The target was an archaeal release factor glutamine methyltransferase: MVYEASEDSFLLQKWVERLCPGKSVLDMGTGTGIQAVAAAKSGARRVVGLDIDKNAIEQASIAAKLKGVNVDFRVSDLFSGLFEGETFDIIIFNPPYLPADERLQGDIDLTGGETGNELTIRFLKEAKKFLTRSGFLLVICSSISNPFGTFNEAKNMGYEYEILEELGLALETLYCVKFTSIRA

The starting design was a 67-residue minibinder: MTDEEREARERARAQLESYGEDPARLKREFMKVMRSPRYTYREKRAMRREGRLRVAEIEERQREARR

Predicted starting complex, target first:
């Protein structure tokens, strides 16, 4: 299955190309590897791409090879495929909008009537220990998934956030957001 | 495109057309779908994609009607 390019992906890729040179990068939910490949081609020092879908990982690996870049793709449920002590300067996440896919069926019950940001909130909570001291998260949020609720939860977890760019579409607004962990 | 994706997009298109062309109603009904736990990821993705196309079609038709 081929993932169609989307406004989310284009918005995120612009910032990936600007921010990832020289950095160690994790692409969470890499899909066909668009962002991971873009990070590598832009001069990232190290790129790891994670996805729960084994077929997506296989396709992403093929794409990276064809583009002549080296990316470490792994099958993973969120962070489960990372080694202890692994850290990254930038962790990228363009979440699937909702936990309603067959691959995410169990999460539907956990989100029971919530606004679709639950996976992103779980990501924010778990991501802290995989960031380097100066590391940050680069996340796409949408107005359809309660973005300001997500920002408030992130602040409660000890993040600051910066909206790098907004892109207004007819039915939703996309936000490219940088989350930085506040450390004592 | 898989058969499941095609079917989901066809259903999403029909549903969007049933809402009519009022922008406020389209956005309200679209958001109901996006926030409902009764729709799958595939269905919501299809609704997002078809919603963007539907709005573009409506806007183009409105521009042409002003000629």
């Amino acid at each position: 299955m081929v993932y169609e390019a989307s406004e989310d992906s284009f918005l995120l890729q612009k910032w990936v190309e600007r921010l990832c040179p020289g950095k160690s990068v994790l692409d969470m939910g890499t899909g066909t590897g668009i962002q991971a490949v873009a990070a590598a081609k832009s001069g990232a020092r190290r790129v790891v791409g994670l996805d729960i879908d084994k077929n997506a990982i296989e396709q992403a690996s093929i794409a990276a090879k064809l583009k002549g870049v080296n990316v470490d793709f792994r099958v993973s449920d969120l962070f489960s495929g990372l080694f202890e002590g692994e850290t990254f300067d930038i962790i990228i996440f363009n979440p699937p909008y909702l936990p309603a896919d067959e691959r995410l069926q169990g999460d539907i019950d956990l989100t029971g009537g919530e606004t679709g940001n639950e996976l992103t909130i779980r990501f924010l909570k778990e991501a802290k220990k995989f960031l380097t001291r100066s590391g940050f998260l680069l996340v796409i949020c949408s107005s359809i998934s309660n973005p300001f609720g997500t920002f408030n939860e992130a602040k409660n977890m000890g993040y600051e956030y910066e909206i790098l760019e907004e892109l207004g579409l007819a039915l939703e607004t996309l936000y490219c957001v940088k989350f930085t962990s506040i450390r004592a | 495109m898989t058969d499941e994706e095609r079917e989901a997009r066809e259903r999403a298109r029909a549903q969007l057309e049933s809402y009519g062309e009022d922008p406020a109603r389209l956005k309200r009904e679209f958001m109901k779908v996006m926030r409902s736990p009764r729709y799958t990821y595939r269905e919501k993705r299809a609704m997002r994609r078809e919603g963007r196309l539907r709005v573009a079609e409506i806007e183009e038709r409105q521009r042409e009607a002003r000629r």

The target's site combined an acidic patch (Glu4, Glu7, Asp8, Glu172) with hydrophobic surfaces at Tyr97 to Ala100, Ile144 and Leu169 to Leu171. The binder's second helix laid Phe30, Met31 and Met34 against Ile144, while its third offered Arg48, Arg49 and Arg52 to the acidic patch. All structures and outcomes here were computational, coming from predictions rather than assays. Each variant changed the incumbent, the best binder so far, and was compared with it.

## Variant 1

Tyr41 to Leu and Val55 to Gly altered the third helix, where Tyr41 had rested on the target's Ala100 and Val55 on its Ala170 and Leu171.

Predicted affinity turned out higher, making this the incumbent. The binder shifted: Leu41 met the target's Leu98, Gly55 only grazed Ala170, and the binder's Leu26 and Arg52 reached Leu171 and Leu169 respectively. Smaller side chains may have let the helices settle against these hydrophobic residues.

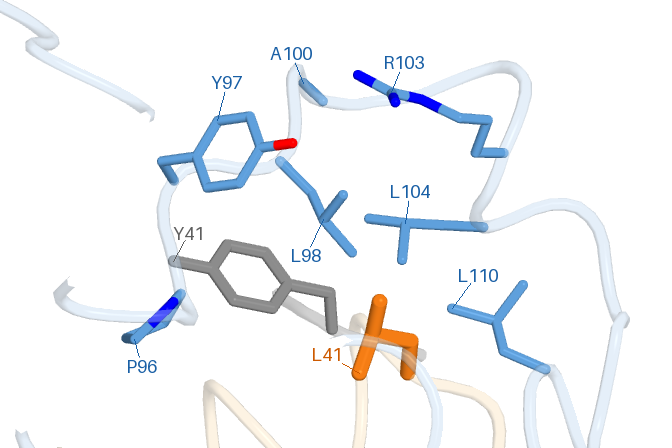
Tyr41 to Leu near the target's Leu98 and Ala100, with the old side chain gray, the new one orange and target residues blue. The close-ups each come from a single predicted structure, whose polar contacts are dashed; the text goes by what most predictions agree on, which may be fewer bonds.

## Variant 2

Arg45 to Lys changed a residue skimming the target's Leu98 and Pro99, and Arg67 to Gln changed the free C-terminus.

The modelled grip neither tightened nor loosened, so the incumbent stayed. Lys45 lay against Leu98 and Gln67 remained free. Lysine keeps arginine's charge and long aliphatic stem, which probably made it an even trade.

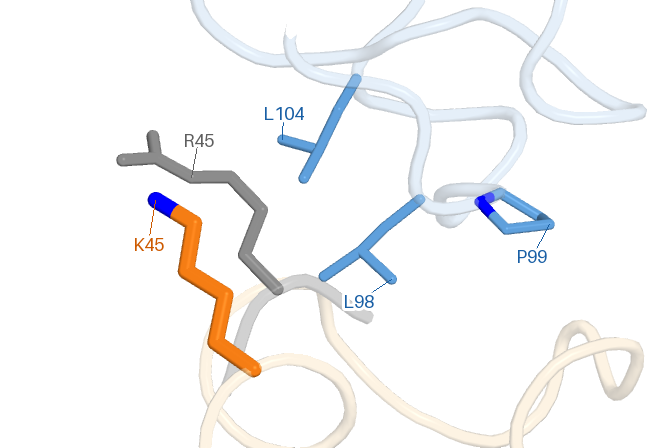
Arg45 to Lys beside the target's Leu98, Pro99 and Leu104.

## Variant 3

Phe30 to Trp and Arg35 to His altered the second helix. Phe30 had sat on the target's Ile144 and Leu171, while Arg35 brushed its Glu114.

The prediction flagged a possible no-op for affinity, and neither change was kept. Trp30 extended to Glu172 and His35 hydrogen-bonded to the Ile144 backbone. However, the binder moved and its Arg48 stopped leaning on Glu172, so gains and losses may have cancelled.

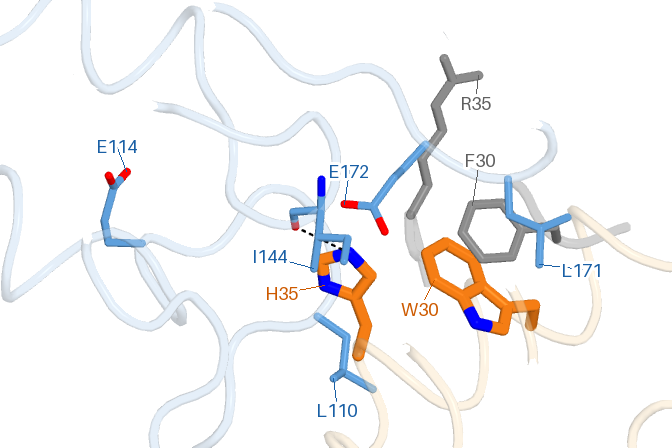
Phe30 to Trp and Arg35 to His near the target's Glu114, Ile144, Leu171 and Glu172.

## Variant 4

Phe30 to Ala removed the ring covering the target's Ile144 and Leu171. It came with Arg38 to Met, in a loop without steady contacts, and Glu59 to Asn, at the fringe of the target's Ala170.

These changes probably left the binder holding far less tightly, as no reliable complex was predicted, and they were dropped. Lost hydrophobic coverage at position 30 was the likeliest cause, though it was not isolated.

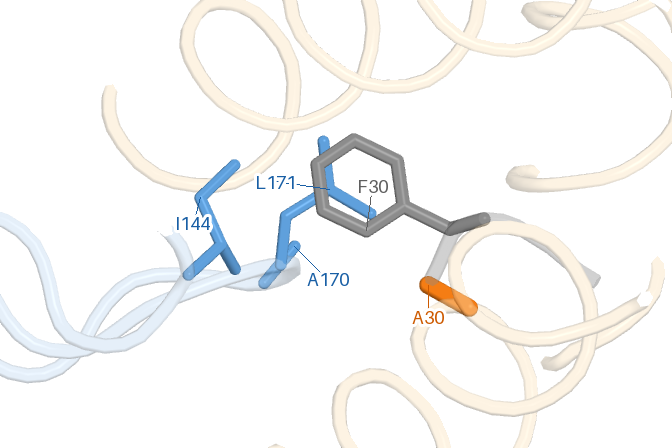
Phe30 to Ala beside the target's Ile144, Ala170 and Leu171.

## Variant 5

Ser36 to Gly in the loop and Lys44 to Pro in the third helix changed residues with no lasting target contact. Gly55 to Leu added bulk beside the target's Ala170.

Predicted affinity came out far lower, with no dependable binding arrangement, and the incumbent stood. Proline cannot donate a helical backbone hydrogen bond and may have distorted the helix, while leucine may have crowded the interface.

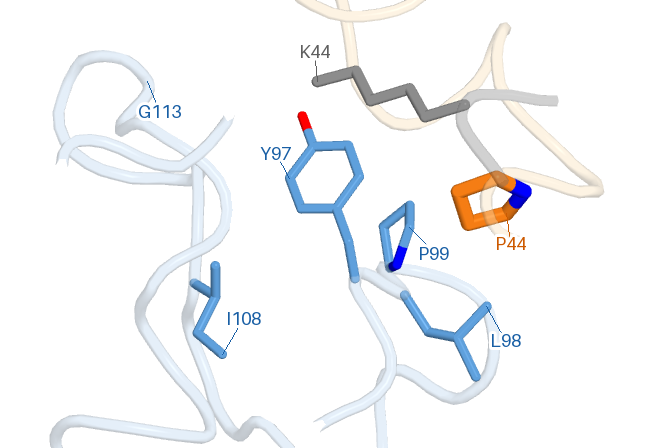
Lys44 to Pro near the target's Tyr97, Leu98 and Pro99.

## Variant 6

Arg35 to Ala shortened a side chain that grazed the target's Glu114, and Thr40 to Val changed a loop residue clear of the target.

The computed grip loosened drastically, leaving no credible complex, and the variant was discarded. Contacts did not explain this. Thr40 may have capped the third helix with its hydroxyl, which valine lacks.

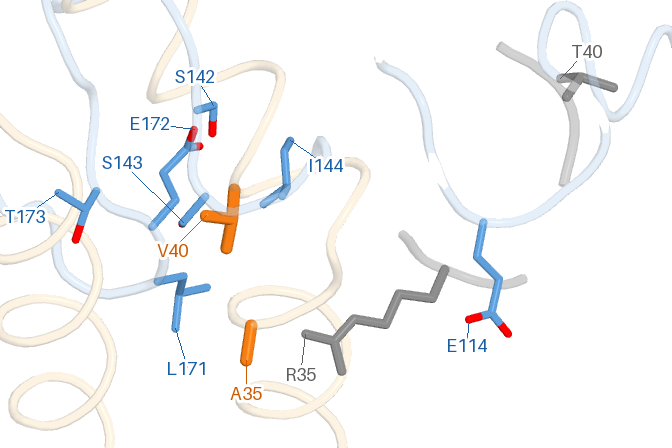
Arg35 to Ala and Thr40 to Val, overlaid on the incumbent's pose near the target's Glu114 and Ile144.

## Variant 7

Arg42 to Met changed a residue without steady contacts in the incumbent. Arg48 to Ala changed one that formed salt bridges with the target's Asp8 and Glu172 and leaned on Ile144.

The prediction flagged a large affinity loss, with no trustworthy placement, so both were dropped. Alanine offers neither polar bonding nor much surface, and it plausibly left a gap in the middle of the interface.

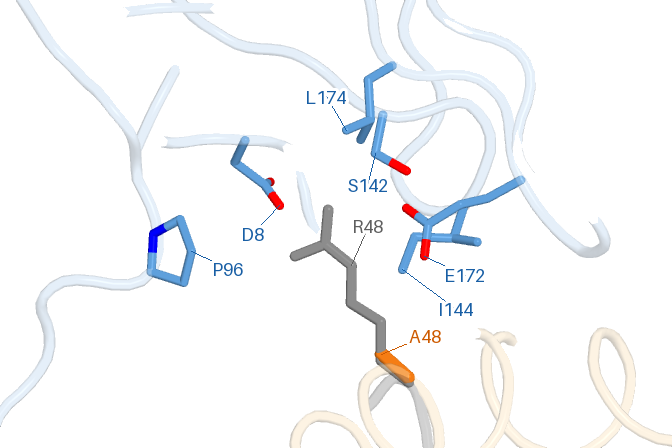
Arg48 to Ala, overlaid on the incumbent's pose near the target's Asp8, Ile144 and Glu172.

## Variant 8

Phe30 to Trp, over the target's Ile144 and Leu171, was combined with Arg42 to Gly, away from the interface, and Gly55 to Leu, next to its Ala170.

The binder was expected to hold far less tightly, lacking any convincing pose, and the incumbent remained. Trp30 had been tolerated in variant 3, so suspicion fell on a helix-weakening Gly42 or on Leu55, shared with variant 5.

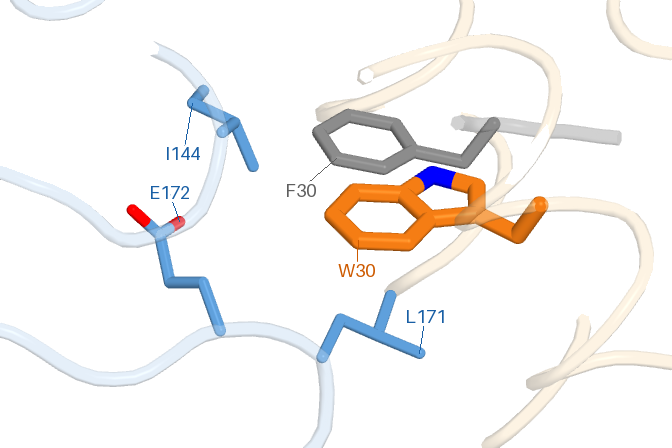
Phe30 to Trp beside the target's Ile144, Leu171 and Glu172.

## Variant 9

Glu4 to Gln changed a residue in the binder's first helix that made no steady contact. Leu26 to Lys changed one in the second that rested on the target's Leu171.

Predicted affinity turned out lower, and neither was kept. Gln4 stayed clear and Lys26 still touched Leu171, but the binder shifted. A charged side chain probably suited this hydrophobic spot less well.

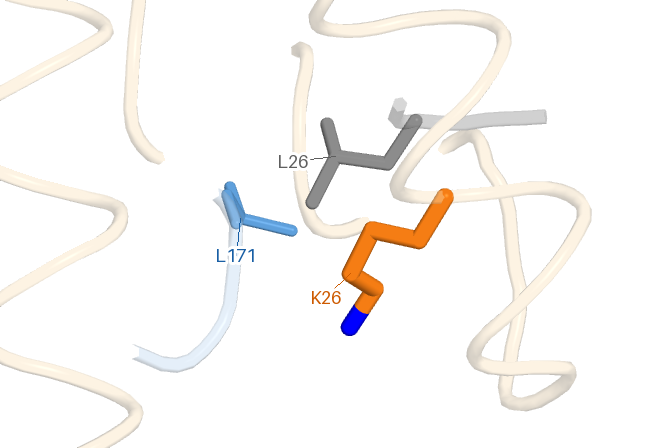
Leu26 to Lys against the target's Leu171.

## Variant 10

Pro23 to Leu changed a second-helix residue lacking steady contacts, and Arg45 to Lys changed one skimming the target's Leu98 and Pro99. Arg48 to His replaced the salt-bridge partner of its Asp8 and Glu172.

The modelled grip tightened, and this became the incumbent. His48 nestled against Tyr97, Leu98, Ile144 and Glu172, hydrogen-bonding to the last. Lys45 lay on Leu98 and Leu23 grazed Ala170.

As the binder shifted, its Lys44 hydrogen-bonded to the Pro99 backbone and its Arg52 to Tyr97. Its Met34 moved from Ile144 to Leu98, which Leu41 left. Histidine's compact, polar ring may have allowed a closer fit to this target loop, although no change was isolated.

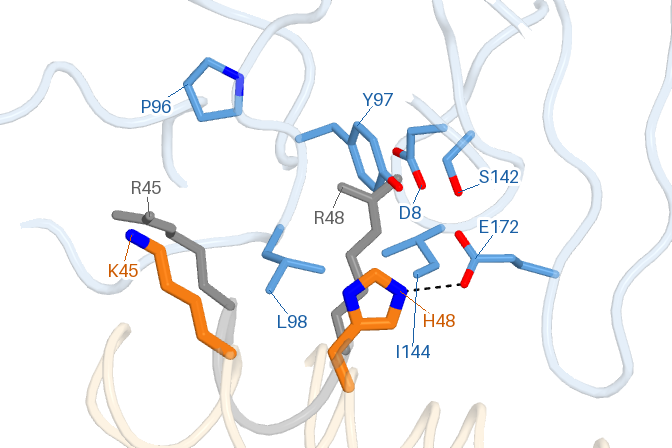
Arg48 to His and Arg45 to Lys among the target's Asp8, Tyr97, Leu98, Ile144 and Glu172.

## Variant 11

Leu53 to Ile and Ala56 to Gly changed third-helix residues that had no lasting contact with the target.

The prediction flagged a possible no-op, and the incumbent was retained. Ile53 stayed clear and Gly56 merely brushed the target's Ala170, so the interface presumably changed too little to matter.

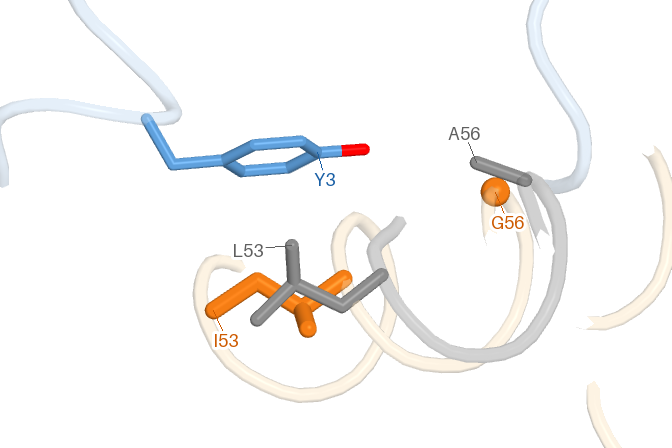
Leu53 to Ile and Ala56 to Gly, with the target's Tyr3.

## Variant 12

Phe30 to Tyr added a hydroxyl to the ring on the target's Ile144 and Leu171. Arg49 to His changed a residue just reaching its Met1.

The pair was predicted to leave the binder holding far less tightly and was dropped. Tyr30 kept its packing and hydrogen-bonded to Glu172, but the binder's His48 stopped packing against Ile144 and Glu172, and His49 made no steady contact. The hydroxyl may have competed with His48, or losing a positive charge near the acidic patch may have hurt.

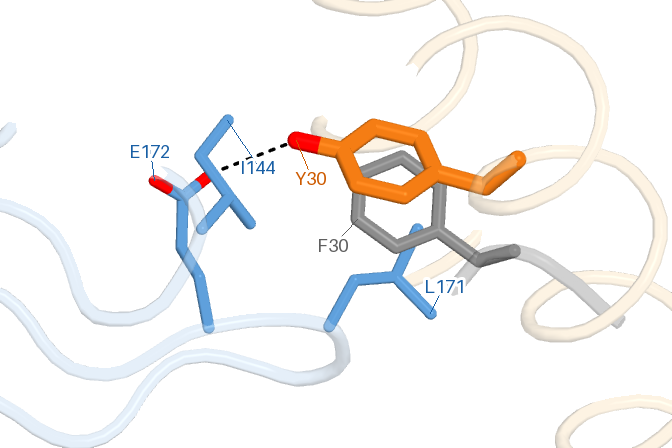
Phe30 to Tyr beside the target's Ile144, Leu171 and Glu172.

## Variant 13

Arg42 to Ile and Leu53 to Ile changed third-helix positions, neither in steady contact with the target.

Predicted affinity turned out higher, giving a new incumbent. Neither isoleucine engaged the target. The binder's Met34 returned from Leu98 to Ile144, while its His48 gave up packing on Ile144 and Glu172 but kept the hydrogen bond. These contacts did not clearly explain the gain, which was probably indirect.

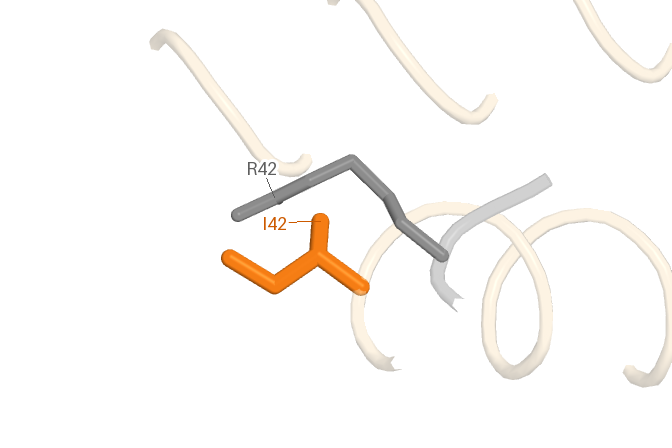
Arg42 to Ile, with no target residue close enough to be drawn.

## Variant 14

Glu7 to Gln and Tyr19 to Val changed non-contacting residues in the binder's first helix. Met34 to Leu changed one lying on the target's Ile144.

The computed grip loosened, so the incumbent stayed. Leu34 touched Leu98, Pro99 and Ile144, and His48 again leaned on Glu172. Yet the binder's Lys27, Met31 and Arg52 lost their packing on the target's Leu171, Ile144 and Glu7 respectively. Branched leucine may have fitted less easily than flexible methionine, or Val19 may have supported the fold less well.

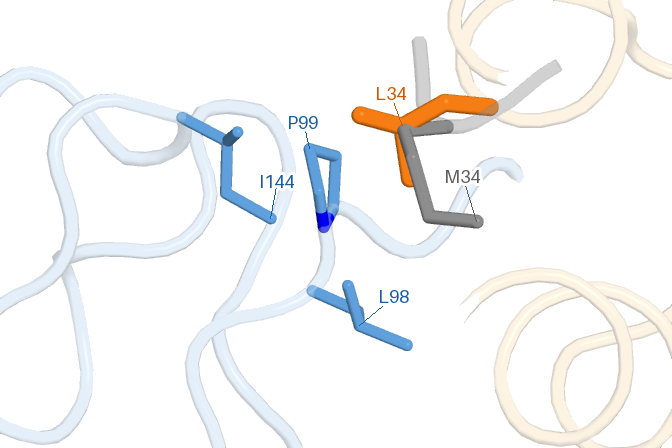
Met34 to Leu near the target's Leu98, Pro99 and Ile144.

## Variant 15

Ile42 to Asn changed a residue clear of the target. His48 to Asn replaced the ring that lay against its Tyr97 and Leu98 and hydrogen-bonded to its Glu172.

The prediction flagged a large affinity loss, yielding no reliable complex, and both were dropped. Asparagine can hydrogen-bond but offers less packing surface than histidine or arginine, and it is a poor helix former at either position.

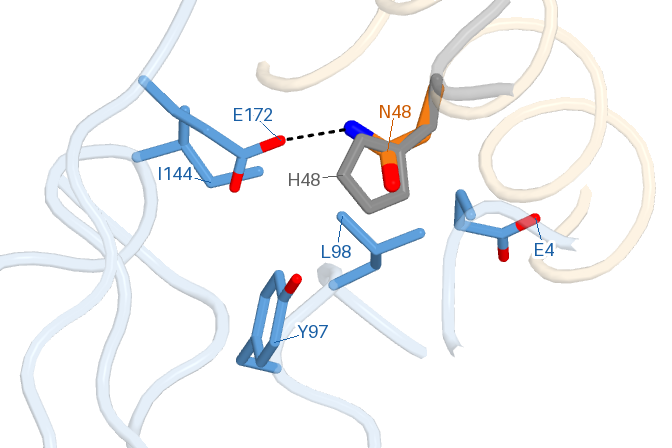
His48 to Asn among the target's Tyr97, Leu98, Ile144 and Glu172.

## The resulting design

Variant 13 was the best overall, with a confidently modelled interface and predicted binding far better than the start. It carried Pro23 to Leu, Tyr41 to Leu, Arg42 to Ile, Arg45 to Lys, Arg48 to His, Leu53 to Ile and Val55 to Gly.

Its sequence was: MTDEEREARERARAQLESYGEDLARLKREFMKVMRSPRYTLIEKKAMHREGRIRGAEIEERQREARR

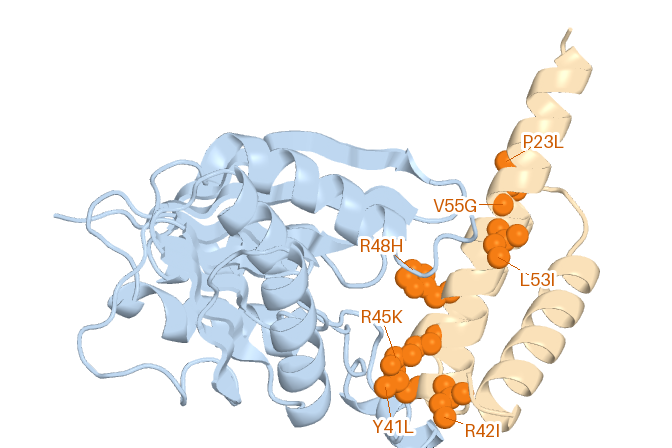
The whole final complex, with the target pale blue, the binder pale orange and side chains differing from the start shown as orange spheres.

The predictions favored hydrophobic coverage of the target's Ile144 and Leu171 by the binder's Leu26, Phe30, Met31 and Met34, with Trp tolerated at position 30 in one combination. At position 48 they favored histidine, a ring able to pack on Tyr97 and Leu98 while hydrogen-bonding to Glu172, with Lys45 alongside. The best model met the target's acidic patch with arginines: Arg49 paired with Glu4, and Arg52 with Glu7, Asp8 and Glu172.

Since changes always came in groups, the warnings were tentative. The predictions disfavored variants with charge at binder position 26, Ala or Tyr at 30, Leu at 34, small side chains at 48 or Leu at 55, where glycine left room beside the target's Ala170. They also argued against disturbing the likely helix cap at Thr40 or placing poor helix formers early in the third helix.